Researcher: The target is the regulatory phage protein Cox from Gammaproteobacteria. Its site mixes nonpolar side chains with charges and loop backbone, so a binder must cover greasy surface without stranding polar groups away from water.

The target sequence is MREKIVSLSDGVTEEKFAEMIGKPTSAVADMRKAGKLPIIQMKKPGSSRAENYVYLPAWNSGLRLAYESLPAEMRDGWLVWLGLGKPQ

The starting minibinder is SEGLTPEEKQEELRKVKKRMLKYYREALKFIRENTSPDNPLLTPKKLKKKEKKFIKDLKKAKNKKEAFKVFVENWMDAMLAAIWSELIYRQANQ

Folding the sequences together gives this model.
């Protein structure tokens, strides 16, 4: 069953991205307008219009880079932000 | 023997907030120094607005848990804006 979605697996529409992160589509649009999303514009075969896709590998790398940039003493706050733990 | 008094906890919180503000200001300086001056989402005015919002949010934090949440939320906001708006800006202006 696990197939590689090599051609399209890495990009999702803003609507699908909103579903994935549990936010309204309008919140994702606000993130795009604020420059907080790695957007790729791609044309579908046979279409004259480009559509916005969030490039998930870049999104995941951005989250990792942002985490790694935290001062060491503040990194417990990342777990609180994710809901995984509490700082002491 | 006993844990911190309420006064000692508040002083500890104040000291943590002071360090958080220092770290955040350093991050905004780093962003300014390492992104395009023409980027309309990262202008000095926009970065100052982020700093003011952070200070306002941090004042509301009543304990370390809340302060850490505020710090990380504002840190992520600033870093993601810097990373992706600058990448997009540079690609558009190549």
């Amino acid at each position: 069953m696990r197939e590689k979605i090599v051609s399209l697996s890495d990009g999702v529409t803003e609507e699908k991205f909103a579903e994935m992160i549990g936010k309204p589509t309008s919140a994702v649009a606000d993130m795009r307008k604020a420059g907080k999303l790695p957007i790729i514009q791609m044309k579908k075969p046979g279409s004259s219009r480009a559509e916005n896709y969030v490039y998930l590998p870049a999104w995941n790398s951005g989250l990792r880079l942002a985490y790694e940039s935290l001062p060491a003493e503040m990194r417990d706050g990342w777990l609180v932000w994710l809901g995984l733990g509490k700082p002491q | 023997s006993e844990g911190l008094t309420p006064e000692e906890k508040q002083e500890e919180l104040r000291k943590v907030k002071k360090r958080m503000l220092k770290y955040y200001r350093e991050a905004l300086k780093f962003i300014r120094e390492n992104t395009s001056p023409d980027n309309p989402l990262l202008t000095p005015k926009k970065l100052k607005k982020k700093e003011k919002k952070f200070i306002k949010d941090l004042k509301k934090a009543k304990n370390k848990k809340e302060a850490f949440k505020v710090f990380v939320e504002n840190w992520m906001d600033a870093m993601l804006a810097a990373i992706w708006s600058e990448l997009i800006y540079r690609q558009a202006n190549q």

Modeller: All the structures and binding effects we discuss are computed rather than measured. Each variant makes one replacement in the binder and is compared with the best design so far.

Researcher: I need a binder at least as good as the start. Does lysine 64 to glutamine clear that bar?

Modeller: Yes, it is predicted to match it. Lys64, in the binder's third helix, hydrogen bonds to the backbone of target Gln88. Glutamine keeps no lasting contact, so that bond seems dispensable.

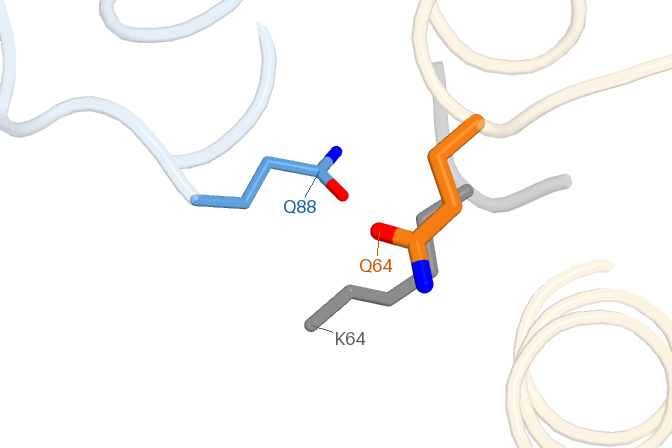
Lysine 64 to glutamine near target Gln88, with the old side chain gray, the new one orange and target residues blue. Dashes in these pictures mark polar contacts in a single prediction; only those that persist from model to model count as bonds in the text.

Researcher: Does lysine 65 to arginine favour or disfavour binding?

Modeller: Neither, by prediction. Lysine rests against target Val80, while arginine keeps the positive charge but only grazes Val80 and Lys86.

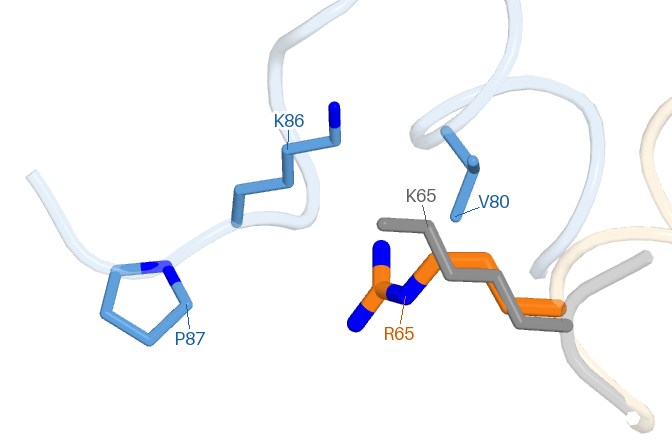
Lysine 65 to arginine, with target Val80, Lys86 and Pro87.

Researcher: Should glutamate 73 to isoleucine be avoided?

Modeller: Not necessarily; it is modelled as neutral. The binder's glutamate lies against target Trp81. Isoleucine, although nonpolar, finds no stable partner, suggesting that the original contact adds little.

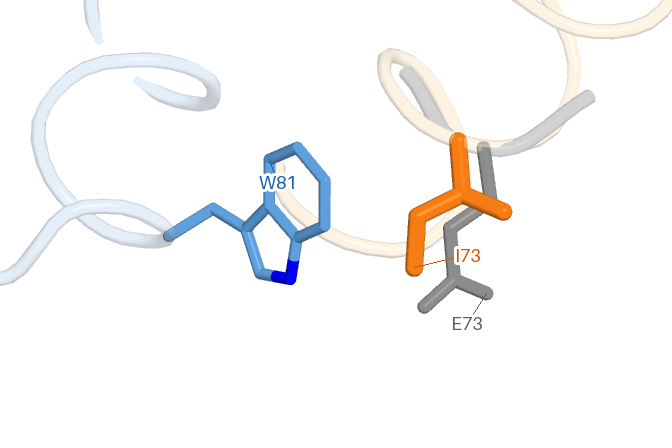
Glutamate 73 to isoleucine beside target Trp81.

Researcher: Might tryptophan 75 to serine be expected to bind more poorly?

Modeller: Yes, far poorer binding is expected. This third-helix tryptophan covers target Ser69, Leu70 and Pro71, and hydrogen bonds to Ser69 and the Ala66 backbone. With serine, the binder cannot be placed reliably, probably because so small a side chain cannot fill the ring's space.

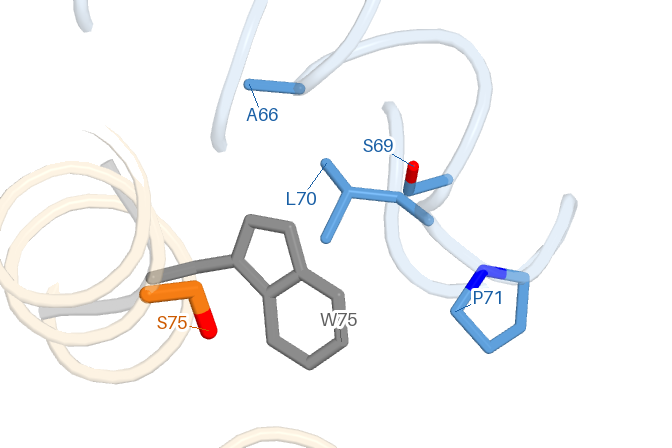
Tryptophan 75 to serine, with target Ala66, Ser69, Leu70 and Pro71.

Researcher: If we changed lysine 69 to leucine, would binding suffer?

Modeller: No, predicted binding holds steady. Lysine has no persistent contact. Leucine reaches target Trp81, but binder Glu73 loses its contact with that residue, so gain and loss may cancel.

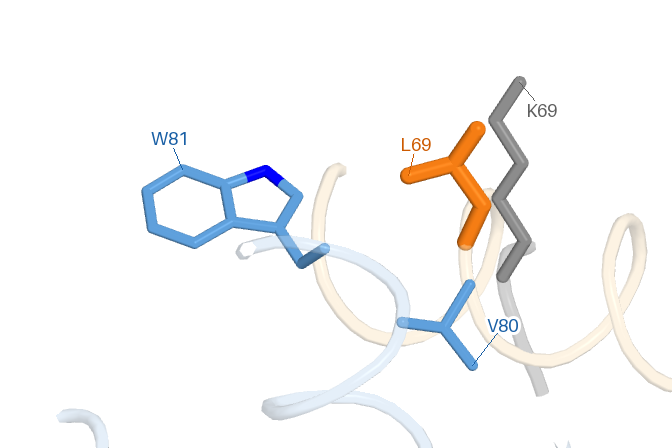
Lysine 69 to leucine near target Val80 and Trp81.

Researcher: Does phenylalanine 71 to tryptophan at least equal the best design so far?

Modeller: No, it falls short in the predictions. Phenylalanine fits against a nonpolar patch of target Leu70, Pro71 and Met74. The larger ring may crowd it, though there is no dependable structure of this variant to show that.

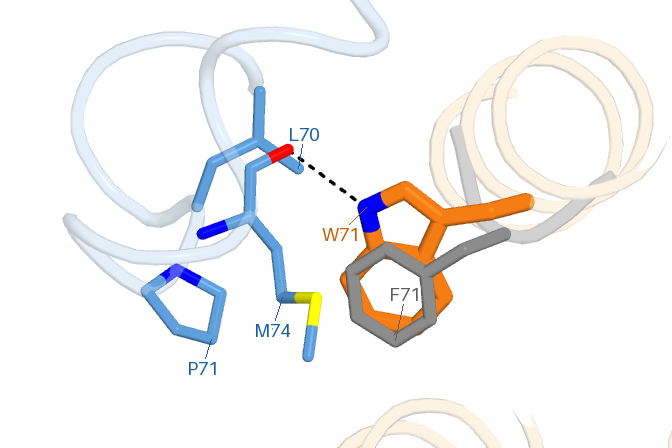
Phenylalanine 71 to tryptophan, with target Leu70, Pro71 and Met74.

Researcher: Does tryptophan 75 to asparagine help or hinder binding?

Modeller: It greatly hinders predicted binding, and the binder's placement becomes uncertain. Asparagine can donate hydrogen bonds, as tryptophan does, but lacks a broad face to lay over target Leu70 and Pro71. Hydrogen-bonding ability alone seems insufficient here.

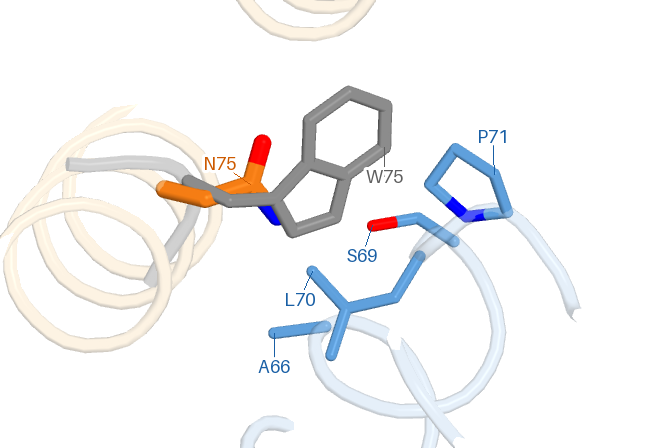
Tryptophan 75 to asparagine, with target Ala66, Ser69, Leu70 and Pro71.

Researcher: Is tyrosine 23 to isoleucine one to avoid?

Modeller: Yes, computed binding drops. From the binder's first helix, tyrosine touches target Pro71 and Met74 and hydrogen bonds to target Glu73. Isoleucine has neither its reach nor its hydroxyl, a plausible cause, although the new complex is too uncertain to read.

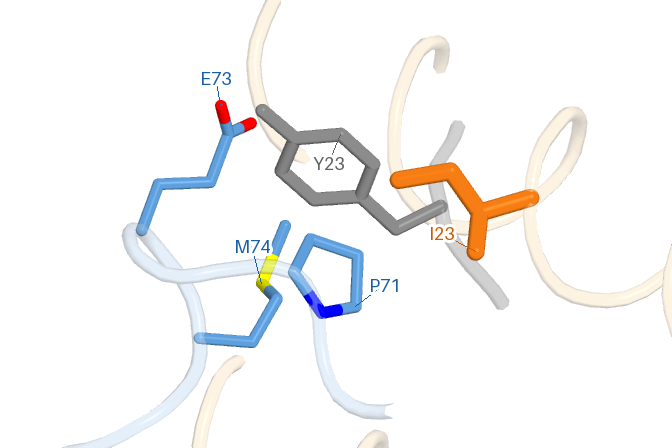
Tyrosine 23 to isoleucine, with target Pro71, Glu73 and Met74.

Researcher: Might lysine 65 to aspartate weaken binding?

Modeller: No, similar binding is expected. Aspartate only brushes target Val80, Lys86 and Pro87. With lysine, arginine and aspartate faring alike, charge appears unimportant at this position.

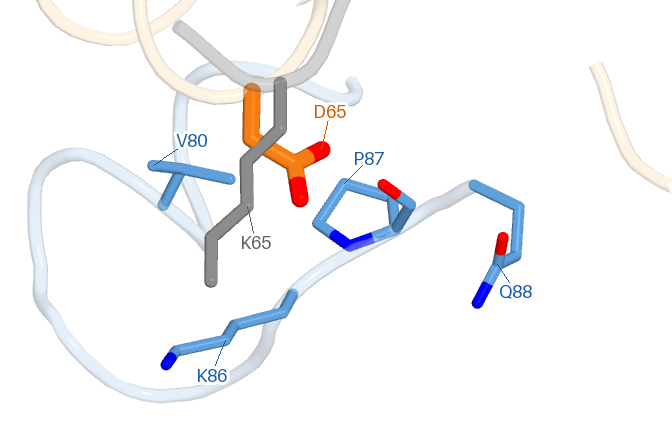
Lysine 65 to aspartate, with target Val80, Lys86, Pro87 and Gln88.

Researcher: Would binding suffer with arginine 19 to glutamate?

Modeller: Yes, it is predicted to suffer. This first-helix arginine forms a salt bridge with target Glu73. The variant has no trustworthy bound arrangement, but glutamate would presumably turn attraction into repulsion. The start remains the best design so far.

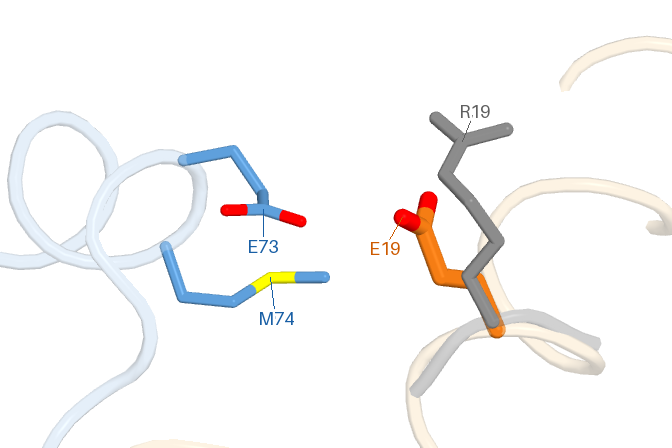
Arginine 19 to glutamate near target Glu73 and Met74.

Researcher: Does tryptophan 84 to phenylalanine measure up to the start?

Modeller: Yes, and it is predicted to surpass it, so this replacement is carried forward. Tryptophan, in the third helix, contacts target Lys36, Leu37, Pro38, Ala58 and Gly62. Phenylalanine keeps them all and adds Trp59. The smaller ring may settle more snugly between the target's loop and helix.

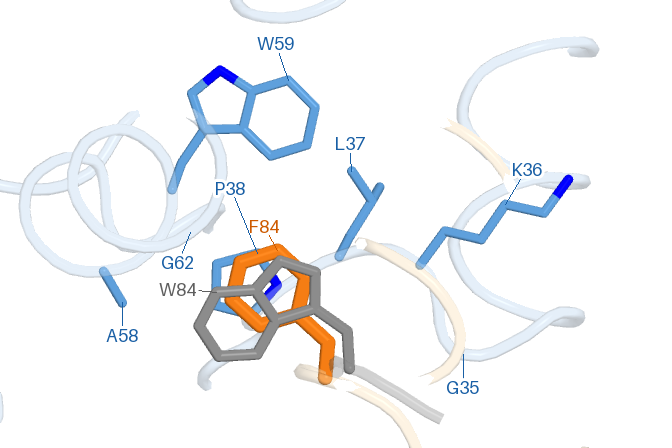
Tryptophan 84 to phenylalanine, with target Lys36, Leu37, Pro38, Ala58, Trp59 and Gly62.

Researcher: Is serine 85 to leucine favourable or unfavourable?

Modeller: Strongly unfavourable for modelled binding, so serine stays. Both residues touch target Gly35, but the backbone-to-backbone hydrogen bond with it disappears with leucine. Since leucine has the same backbone groups, its bulk probably pushes the chains out of alignment.

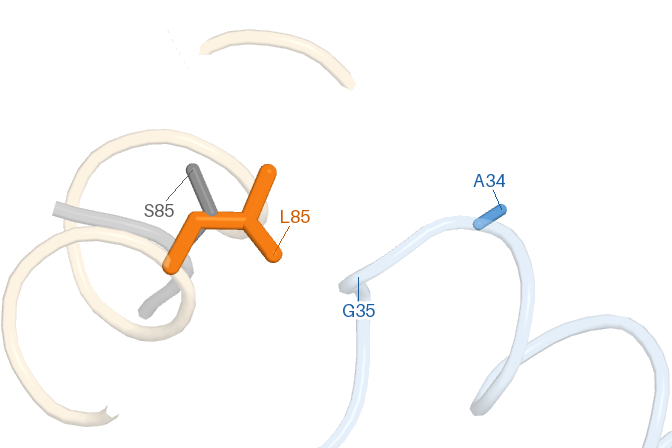
Serine 85 to leucine beside target Ala34 and Gly35.

Researcher: Should I avoid alanine 81 to threonine?

Modeller: No, it boosts predicted binding and is kept alongside Phe84. Alanine sits against target Lys36, whereas threonine, with an added methyl and hydroxyl, just skims Ala34, Gly35 and Lys36. These contacts do not explain the gain.

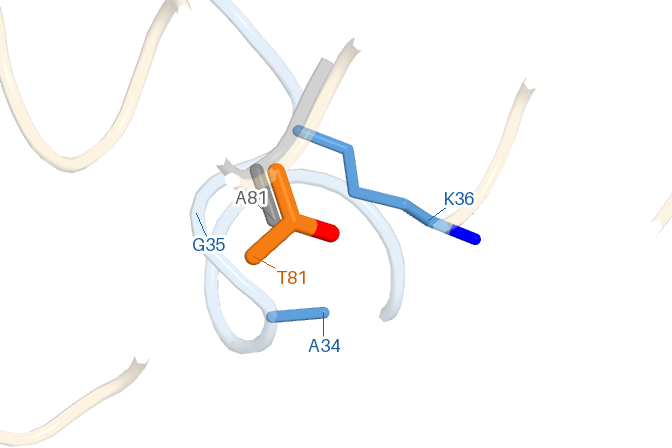
Alanine 81 to threonine, with target Ala34, Gly35 and Lys36.

Researcher: On this updated design, might tryptophan 75 to serine bind more poorly?

Modeller: Yes, much poorer binding is again expected. Serine makes neither of tryptophan's hydrogen bonds and scarcely reaches target Leu70. Binder Phe71 also loses contact with target Pro71, suggesting that tryptophan helps seat its neighbour.

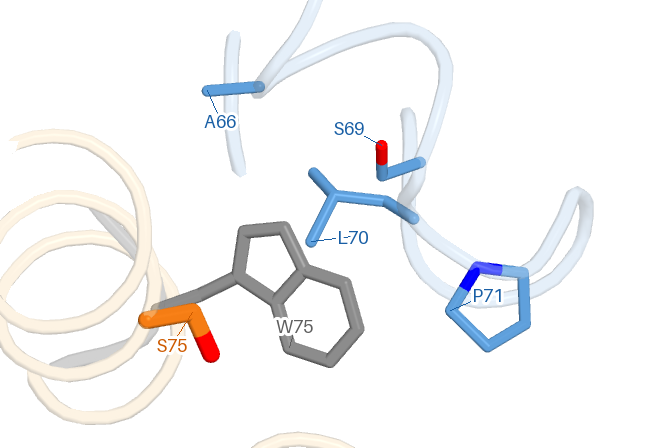
Tryptophan 75 to serine, shown with target Ala66, Ser69, Leu70 and Pro71.

Researcher: If we changed isoleucine 88 to asparagine, would binding suffer?

Modeller: No, it is predicted to improve, and asparagine is carried forward. Isoleucine makes only glancing contact with target Leu37 and Ile39, while asparagine hydrogen bonds to the backbone of both. Its amide can both donate and accept, which likely suits the backbone where the target's loop runs into a strand.

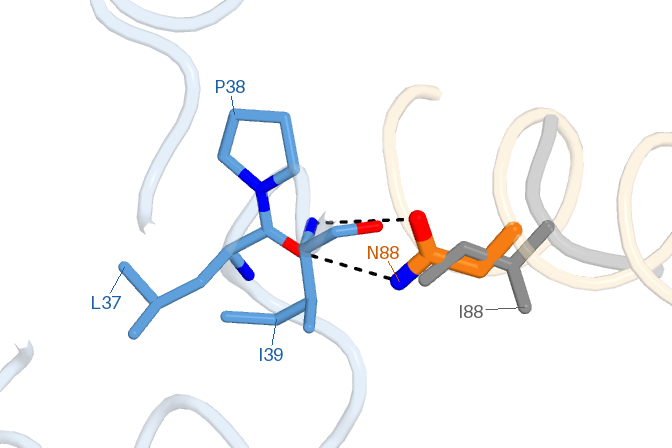
Isoleucine 88 to asparagine, with target Leu37, Pro38 and Ile39.

Researcher: Is phenylalanine 68 to leucine at least as good as the best design so far?

Modeller: Yes, it matches it in the predictions, but without a gain phenylalanine stays. Leucine retains the contacts with target Met74 and Gly77 and adds target Asp76, while binder Met76 picks up target Trp78. An aromatic ring seems optional here.

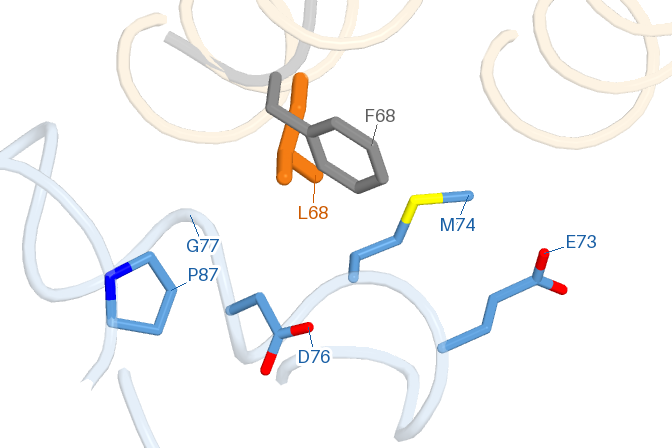
Phenylalanine 68 to leucine, with target Glu73, Met74, Asp76, Gly77 and Pro87.

Researcher: Which design is best overall?

Modeller: The one combining tryptophan 84 to phenylalanine, alanine 81 to threonine and isoleucine 88 to asparagine. It is predicted to bind far better than the start, and its interface is modelled with confidence.

Its sequence is SEGLTPEEKQEELRKVKKRMLKYYREALKFIRENTSPDNPLLTPKKLKKKEKKFIKDLKKAKNKKEAFKVFVENWMDAMLTAIFSELNYRQANQ

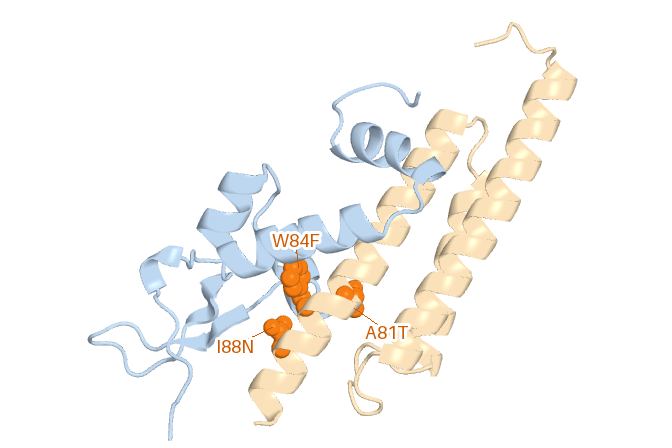
The final complex, with the target pale blue, the binder pale orange and side chains that differ from the start as orange spheres.

Researcher: What does this target want from a binder?

Modeller: The predictions favour aromatic side chains around target Leu70, Pro71 and Met74, supplied by binder Tyr23, Phe71 and especially Trp75. The tyrosine and tryptophan add hydrogen bonds to their packing, and binder Arg19 offers a positive charge to target Glu73.

Along the target's stretch from Gly35 to Ile39, they favour a compact ring at binder position 84, a small serine at 85 that preserves the backbone bond, and an amide at 88. Threonine is preferred to alanine at 81, for unclear reasons. Binder positions 64, 65, 68, 69 and 73 tolerate the replacements tried.

To preserve predicted binding, avoid small polar residues at binder position 75, a larger ring at 71, a shorter aliphatic side chain at 23, negative charge at 19 and leucine's bulk at 85.